User: How does a binder grip a mostly helical surface where oily side chains lie among charged ones? The target is a bacterial plasmid stabilization protein, and the binder is a nanobody.

Target: MNSAKFDPEAQAEFLSAVMYYEKCQEGLGRRFRLLVESAVQKIVESPFIYRTLKAPFRRYLLPKFPYSIIYSIEPDHIRIIAVAHNKRKPGYWSNRFQNLQKSSDK

Starting nanobody: QVQLVESGGSLVQPGGSLRLSCAASGRTSSIHAMGWFRQAPGKEREFVAAILLSLGVTNYADSAKGRFTLSRDNTKNTVYLQMNSLKPDDTAVYYCAADRDLLRIEQGGRAAYWGQGTQVTVSS

Advisor: It has to cover nonpolar surface without stranding charges away from water. Numbering runs sequentially along each chain, not by an antibody scheme. The binder's CDR2 loop sets L52, L55 and V57 around target F14, while CDR3 rests L103 against target V18 and E22. All structures and binding effects here are computed predictions, not experimental findings. Each step makes swaps in the reference, the best binder so far.

User: Is a variant with L to E at position 52, L to K at 55 and G to N at 56 stronger or weaker than the start?

Advisor: Far weaker, by prediction. Binder L52 lies against target F14 and R33, and L55 against target F6, F14, E37 and V40. The variant has no reliable placement. Charges probably suit this oily patch poorly, though the swaps cannot be separated.

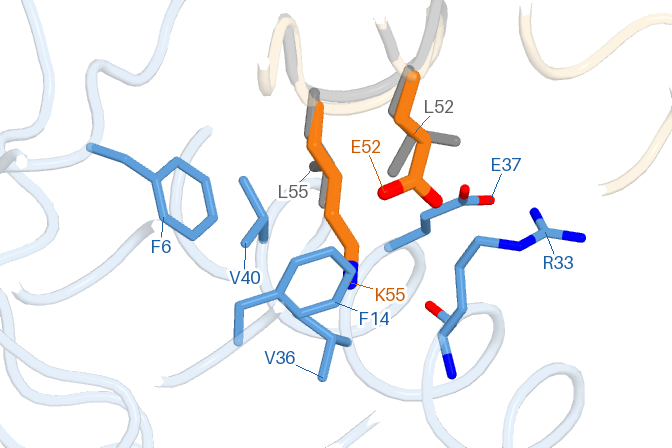
L to K at 55 and L to E at 52, overlaid on the reference pose near target F6, F14 and R33, with old side chains gray, new ones orange and target residues blue. Throughout, dashed lines are the polar contacts of just the one model drawn; the text follows the consensus of the predictions, so the two can differ.

User: Is L to M at position 52 neutral?

Advisor: No, it is predicted to be detrimental. Methionine keeps leucine's contacts with target F14 and R33 and also reaches E37. Its greater flexibility may cost more than that reach returns.

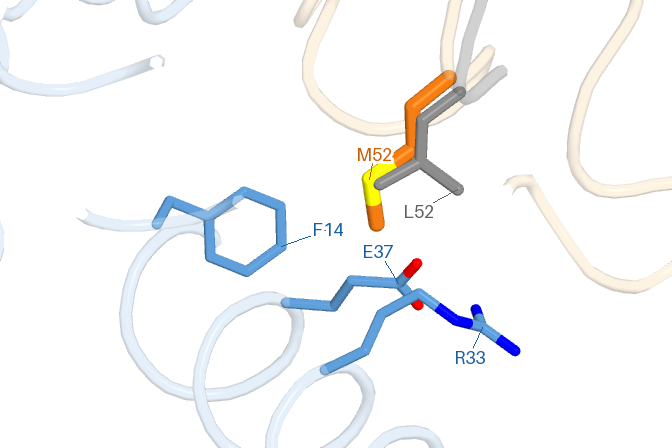
L to M at 52, with target F14, R33 and E37.

User: What consequence does L to I at position 102 have?

Advisor: Predicted binding becomes stronger. Leucine only grazes target L15, whereas isoleucine settles against it, perhaps because branching nearer the backbone puts its bulk in a more useful place. Binder T58 also gains a hydrogen bond to target Q11. This variant becomes the reference.

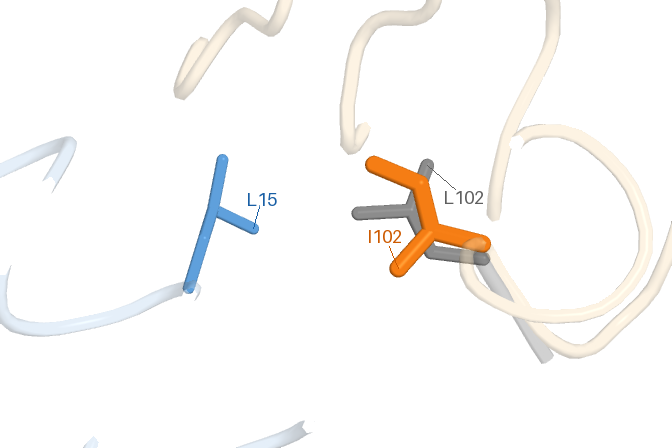
L to I at 102, beside target L15.

User: Does N to F at position 59 hurt binding?

Advisor: Yes, badly, in the prediction. Asparagine rests on target L15. Phenylalanine touches both L15 and M19, and binder R100 gains a backbone hydrogen bond to target R33. These contacts do not explain the loss.

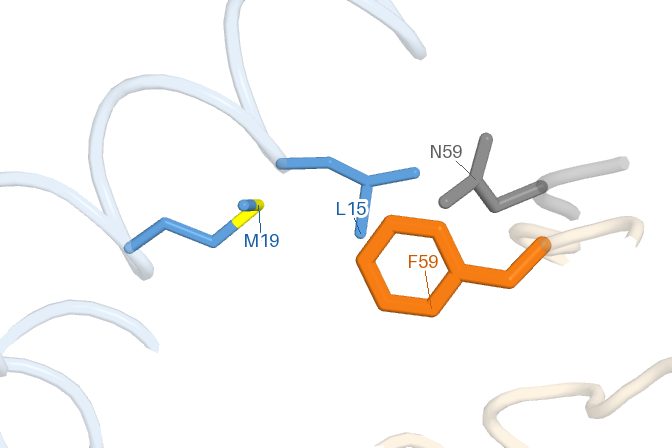
N to F at 59, with target L15 and M19.

User: Would you expect L to Y at position 52 to help engage the target?

Advisor: No, it is expected to hinder engagement. Tyrosine keeps target F14 and R33 and adds L15, but binder S54 stops pressing against target E37. The larger ring may nudge the loop out of its fit.

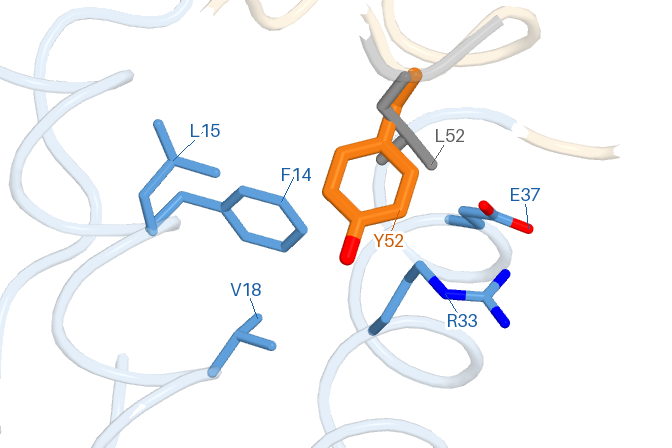
L to Y at 52, among target F14, L15, R33 and E37.

User: Is the binder stronger or weaker with L to V at position 55, T to I at 58 and N to H at 59?

Advisor: Much weaker, as modelled, with no dependable bound arrangement. In the reference, these positions meet the target's F6 and F14 patch, Q11 and L15, respectively. Valine's shorter reach or the loss of threonine's hydroxyl could matter, but neither is isolated.

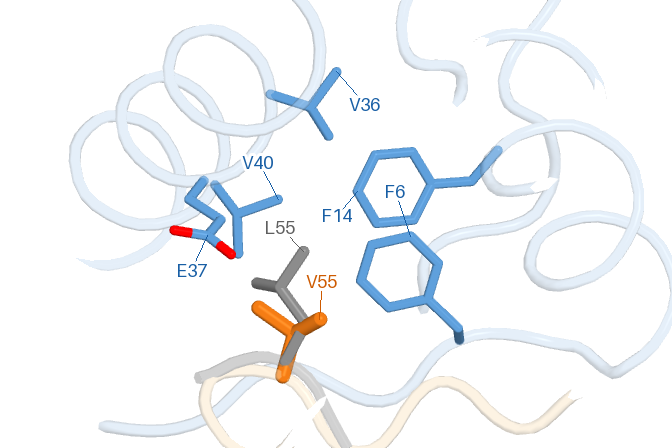
L to V at 55, with target F6, F14, E37 and V40.

User: Is V to Y at position 57 a neutral change?

Advisor: No, it is predicted to be highly detrimental. Valine nestles among target F6, Q11, F14 and L15, and the tyrosine variant cannot be placed with confidence. That space is probably too tight for a ring.

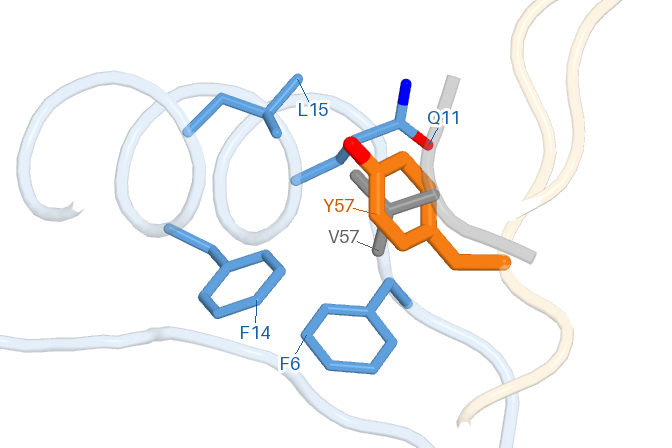
V to Y at 57, among target F6, Q11, F14 and L15.

User: What follows from L to F at position 55, I to V at 102 and L to Y at 103?

Advisor: Computed binding becomes far weaker. Binder F55 gains target A4 but loses F14, V102 scarcely reaches target L15, and Y103 hydrogen-bonds to target E22 while abandoning V18 and M19. Gains elsewhere, including a salt bridge from binder D101 to target R30, apparently cannot replace the lost nonpolar packing.

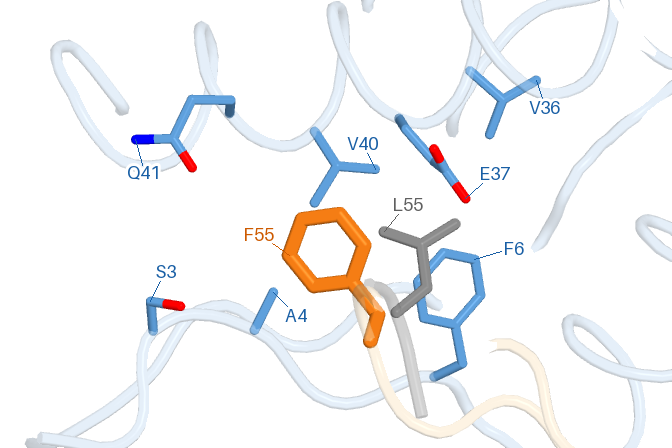
L to F at 55, with target A4, F6, E37 and V40.

User: Do H to D at position 32, L to T at 52 and T to M at 58 hurt?

Advisor: Yes, predicted binding falls sharply, and no convincing complex emerges. In the reference, H32 only brushes target R33, L52 covers target F14, and T58 hydrogen-bonds to target Q11. Disturbing the latter two is a plausible cause, though the blame cannot be divided.

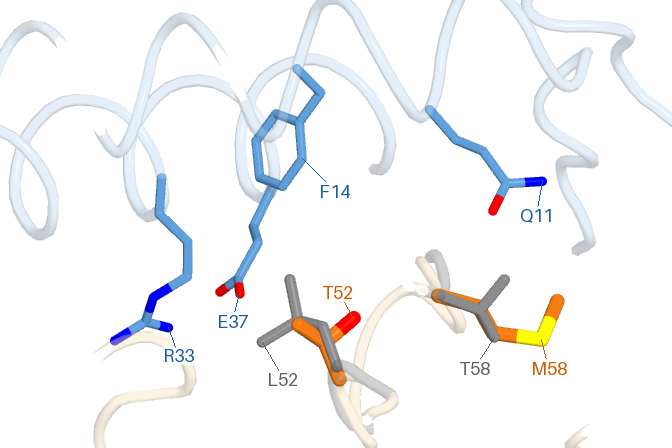
L to T at 52 and T to M at 58, overlaid on the reference pose near target Q11, F14 and R33.

User: Should S to K at position 54, V to L at 57 and E to A at 106 help engagement?

Advisor: No, they are expected to hinder it greatly. Lysine touches target E37 but loses serine's hydrogen bond and forms no salt bridge, despite the opposite charge. Binder L57 loses target L15, A106 gives up a faint contact with it, and T58 loses a hydrogen bond to target Q11. CDR2 may fit too closely for these larger residues.

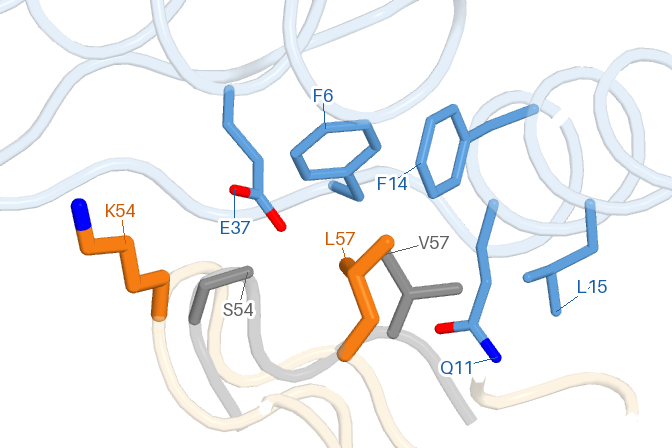
V to L at 57 and S to K at 54, with target F6, Q11, F14, L15 and E37.

User: Do L to D at position 52, L to P at 55 and V to T at 57 give a stronger or weaker binder?

Advisor: A far weaker one, by prediction, without a trustworthy pose. All three original residues touch target F14. Aspartate and threonine bring polarity to that cluster, and proline restricts the backbone, so any of them could contribute.

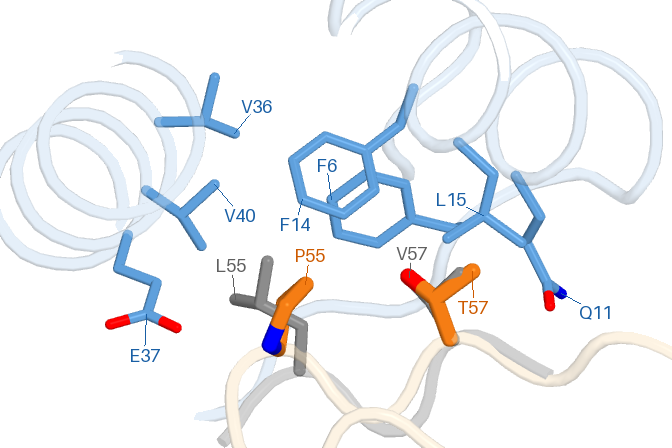
L to P at 55 and V to T at 57, overlaid on the reference pose near target F6, Q11 and F14.

User: Are L to V at position 52, L to N at 55 and L to Y at 103 neutral together?

Advisor: No, they are modelled as very detrimental, and the binder's placement becomes uncertain. The leucines cover the target from F6 and F14 across to V18 and M19, so this step may loosen CDR2 and CDR3 at once.

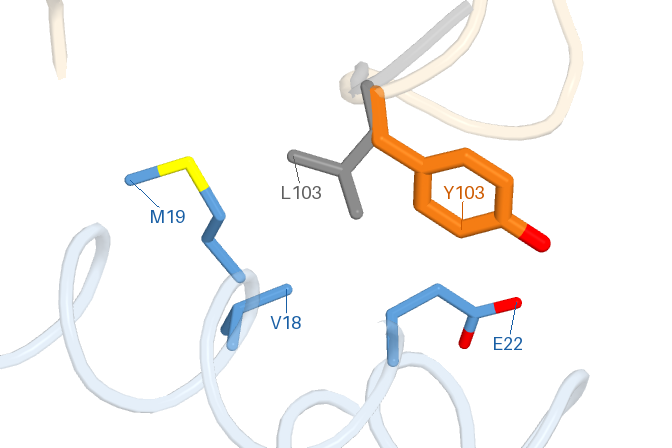
L to Y at 103, overlaid on the reference pose near target V18, M19 and E22.

User: What does I to F at position 102 do to binding?

Advisor: It weakens predicted binding. Phenylalanine meets target L15 as isoleucine does, but neighbouring binder L103 loses target V18 and M19. The ring seems to keep its own contact at its neighbour's expense.

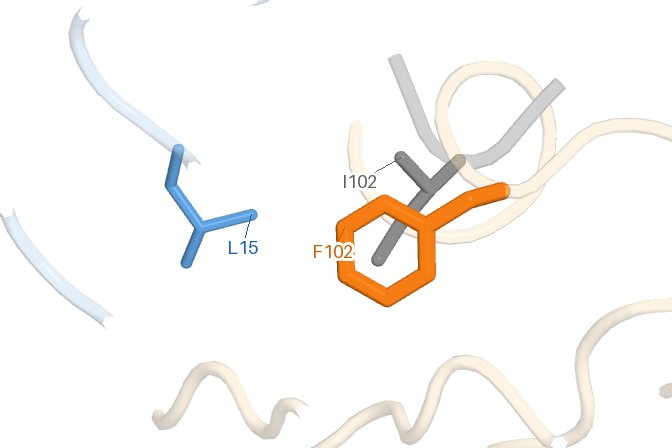
I to F at 102, beside target L15.

User: Does H to Y at position 32 hurt?

Advisor: Yes, it lowers computed binding. This CDR1 histidine hardly reaches target R33, while tyrosine lies against it. The closer contact leaves the decline unexplained.

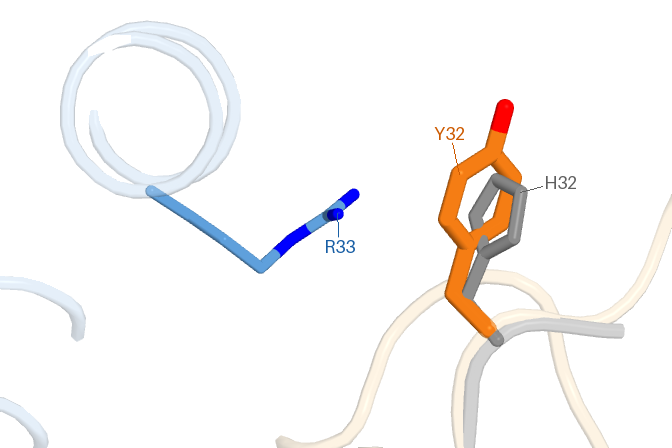
H to Y at 32, beside target R33.

User: Would you expect L to M at position 103 to help?

Advisor: No, it is predicted to hinder engagement. Methionine retains target V18 and M19 but loses E22. Branched leucine may fill this stretch of helix surface better than a flexible, linear chain.

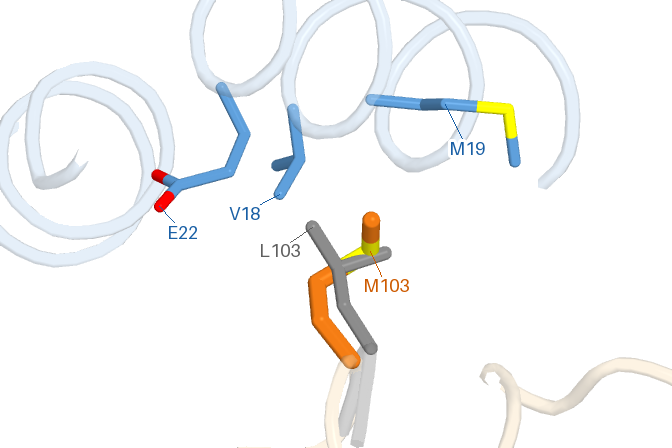
L to M at 103, with target V18, M19 and E22.

User: Is the variant with T to H at position 58 stronger or weaker than the reference?

Advisor: Weaker, as modelled. Histidine preserves threonine's hydrogen bonding to target Q11, including through the backbone, so the contacts offer no clear reason.

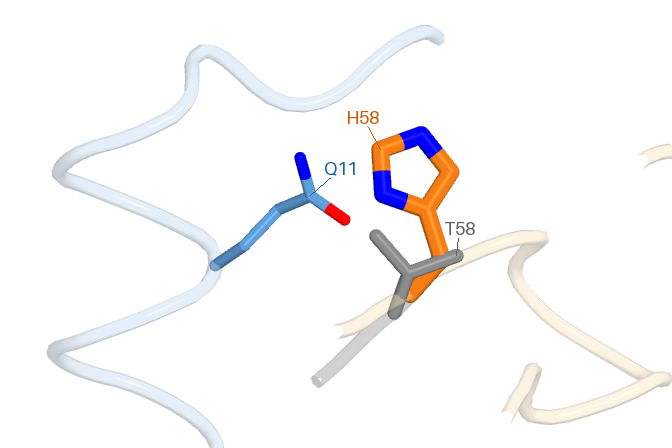
T to H at 58, beside target Q11.

User: Is combining L to M at position 55, G to A at 56 and I to E at 102 neutral?

Advisor: No, the predicted penalty is large. Binder M55 keeps leucine's partners, and A56, like glycine, only skims target Q11. Binder E102 exchanges packing against target L15 for a salt bridge with R33, while S54 loses its packing against target E37. The charge pair may be a poor trade, since both charges must shed water, but it is not tested alone.

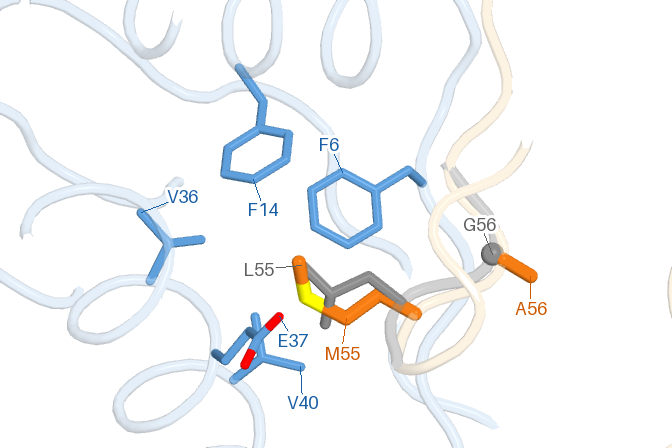
L to M at 55 and G to A at 56, with target F6, F14, E37 and V40.

User: What consequence do L to Y at position 52, L to M at 55 and Q to I at 107 have?

Advisor: Modelled binding becomes much weaker. Binder Y52 adds target L15, M55 shifts from target V40 to V36, and I107 leans on target M19, which glutamine only grazes. Tyrosine at 52 is unfavorable alone and probably contributes, but the contacts do not account for the larger drop.

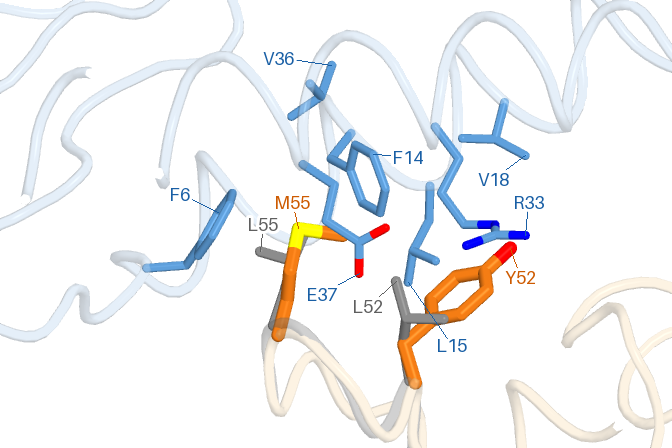
L to M at 55 and L to Y at 52, with target F6, F14, L15, R33 and V36.

User: Do A to S at position 33, E to I at 106 and Q to E at 107 hurt binding?

Advisor: No, they are predicted to help. Binder E106 only brushes target L15, whereas I106 sits against target M19. Binder E107 loses glutamine's faint touch on M19, and position 33 has no lasting target contact before or after. Covering the methionine with a nonpolar side chain is a plausible explanation, though no variant isolates it. All three swaps enter the reference.

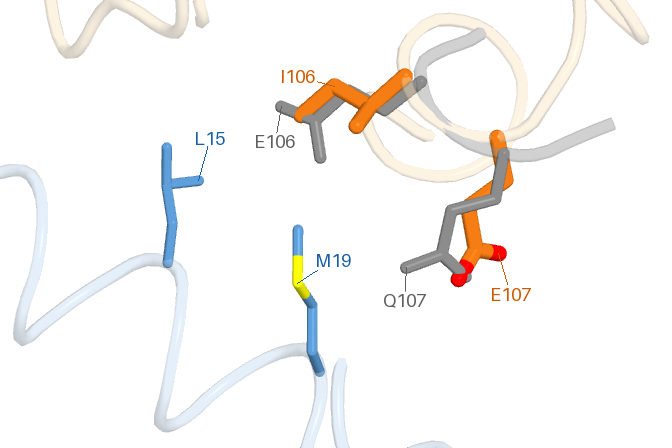
E to I at 106 and Q to E at 107, with target L15 and M19.

User: Which design is best overall?

Advisor: The one carrying A to S at 33, L to I at 102, E to I at 106 and Q to E at 107. It is predicted to bind far better than the start, with a confidently modelled interface.

Final nanobody: QVQLVESGGSLVQPGGSLRLSCAASGRTSSIHSMGWFRQAPGKEREFVAAILLSLGVTNYADSAKGRFTLSRDNTKNTVYLQMNSLKPDDTAVYYCAADRDILRIIEGGRAAYWGQGTQVTVSS

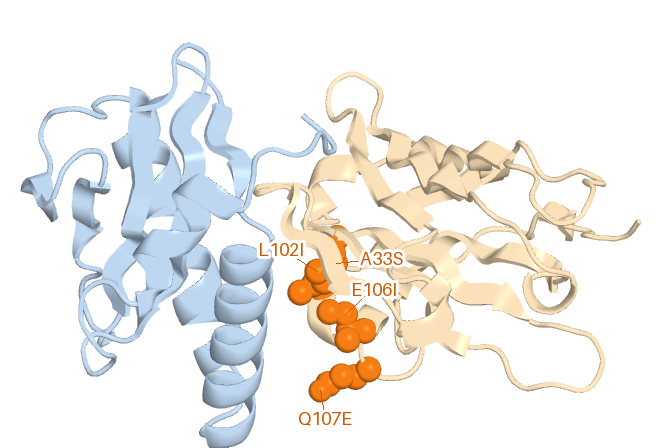
The whole final complex, with the target pale blue, the binder pale orange and side chains that differ from the start as orange spheres.

User: What does this target want from a binder?

Advisor: The predictions favor closely fitted, branched aliphatic side chains with small polar ones alongside. In CDR2, L52, L55 and V57 surround target F14, with the latter two also covering target F6. Binder S54 and T58 hydrogen-bond to target E37 and Q11, respectively, and N59 rests on target L15. In CDR3, they favor I102 against target L15 and L103 across target V18, M19 and E22. Binder I106 against target M19 looks useful, although its support comes from a combined step.

They disfavor the aromatic swaps tried at binder positions 32, 52, 57, 59 and 102, histidine at 58, and methionine at 52 or 103. Combinations that put charged or polar residues at 52, 55 or 57 also fare poorly. An added contact or salt bridge does not ensure better predicted binding here, especially when existing nonpolar packing is lost.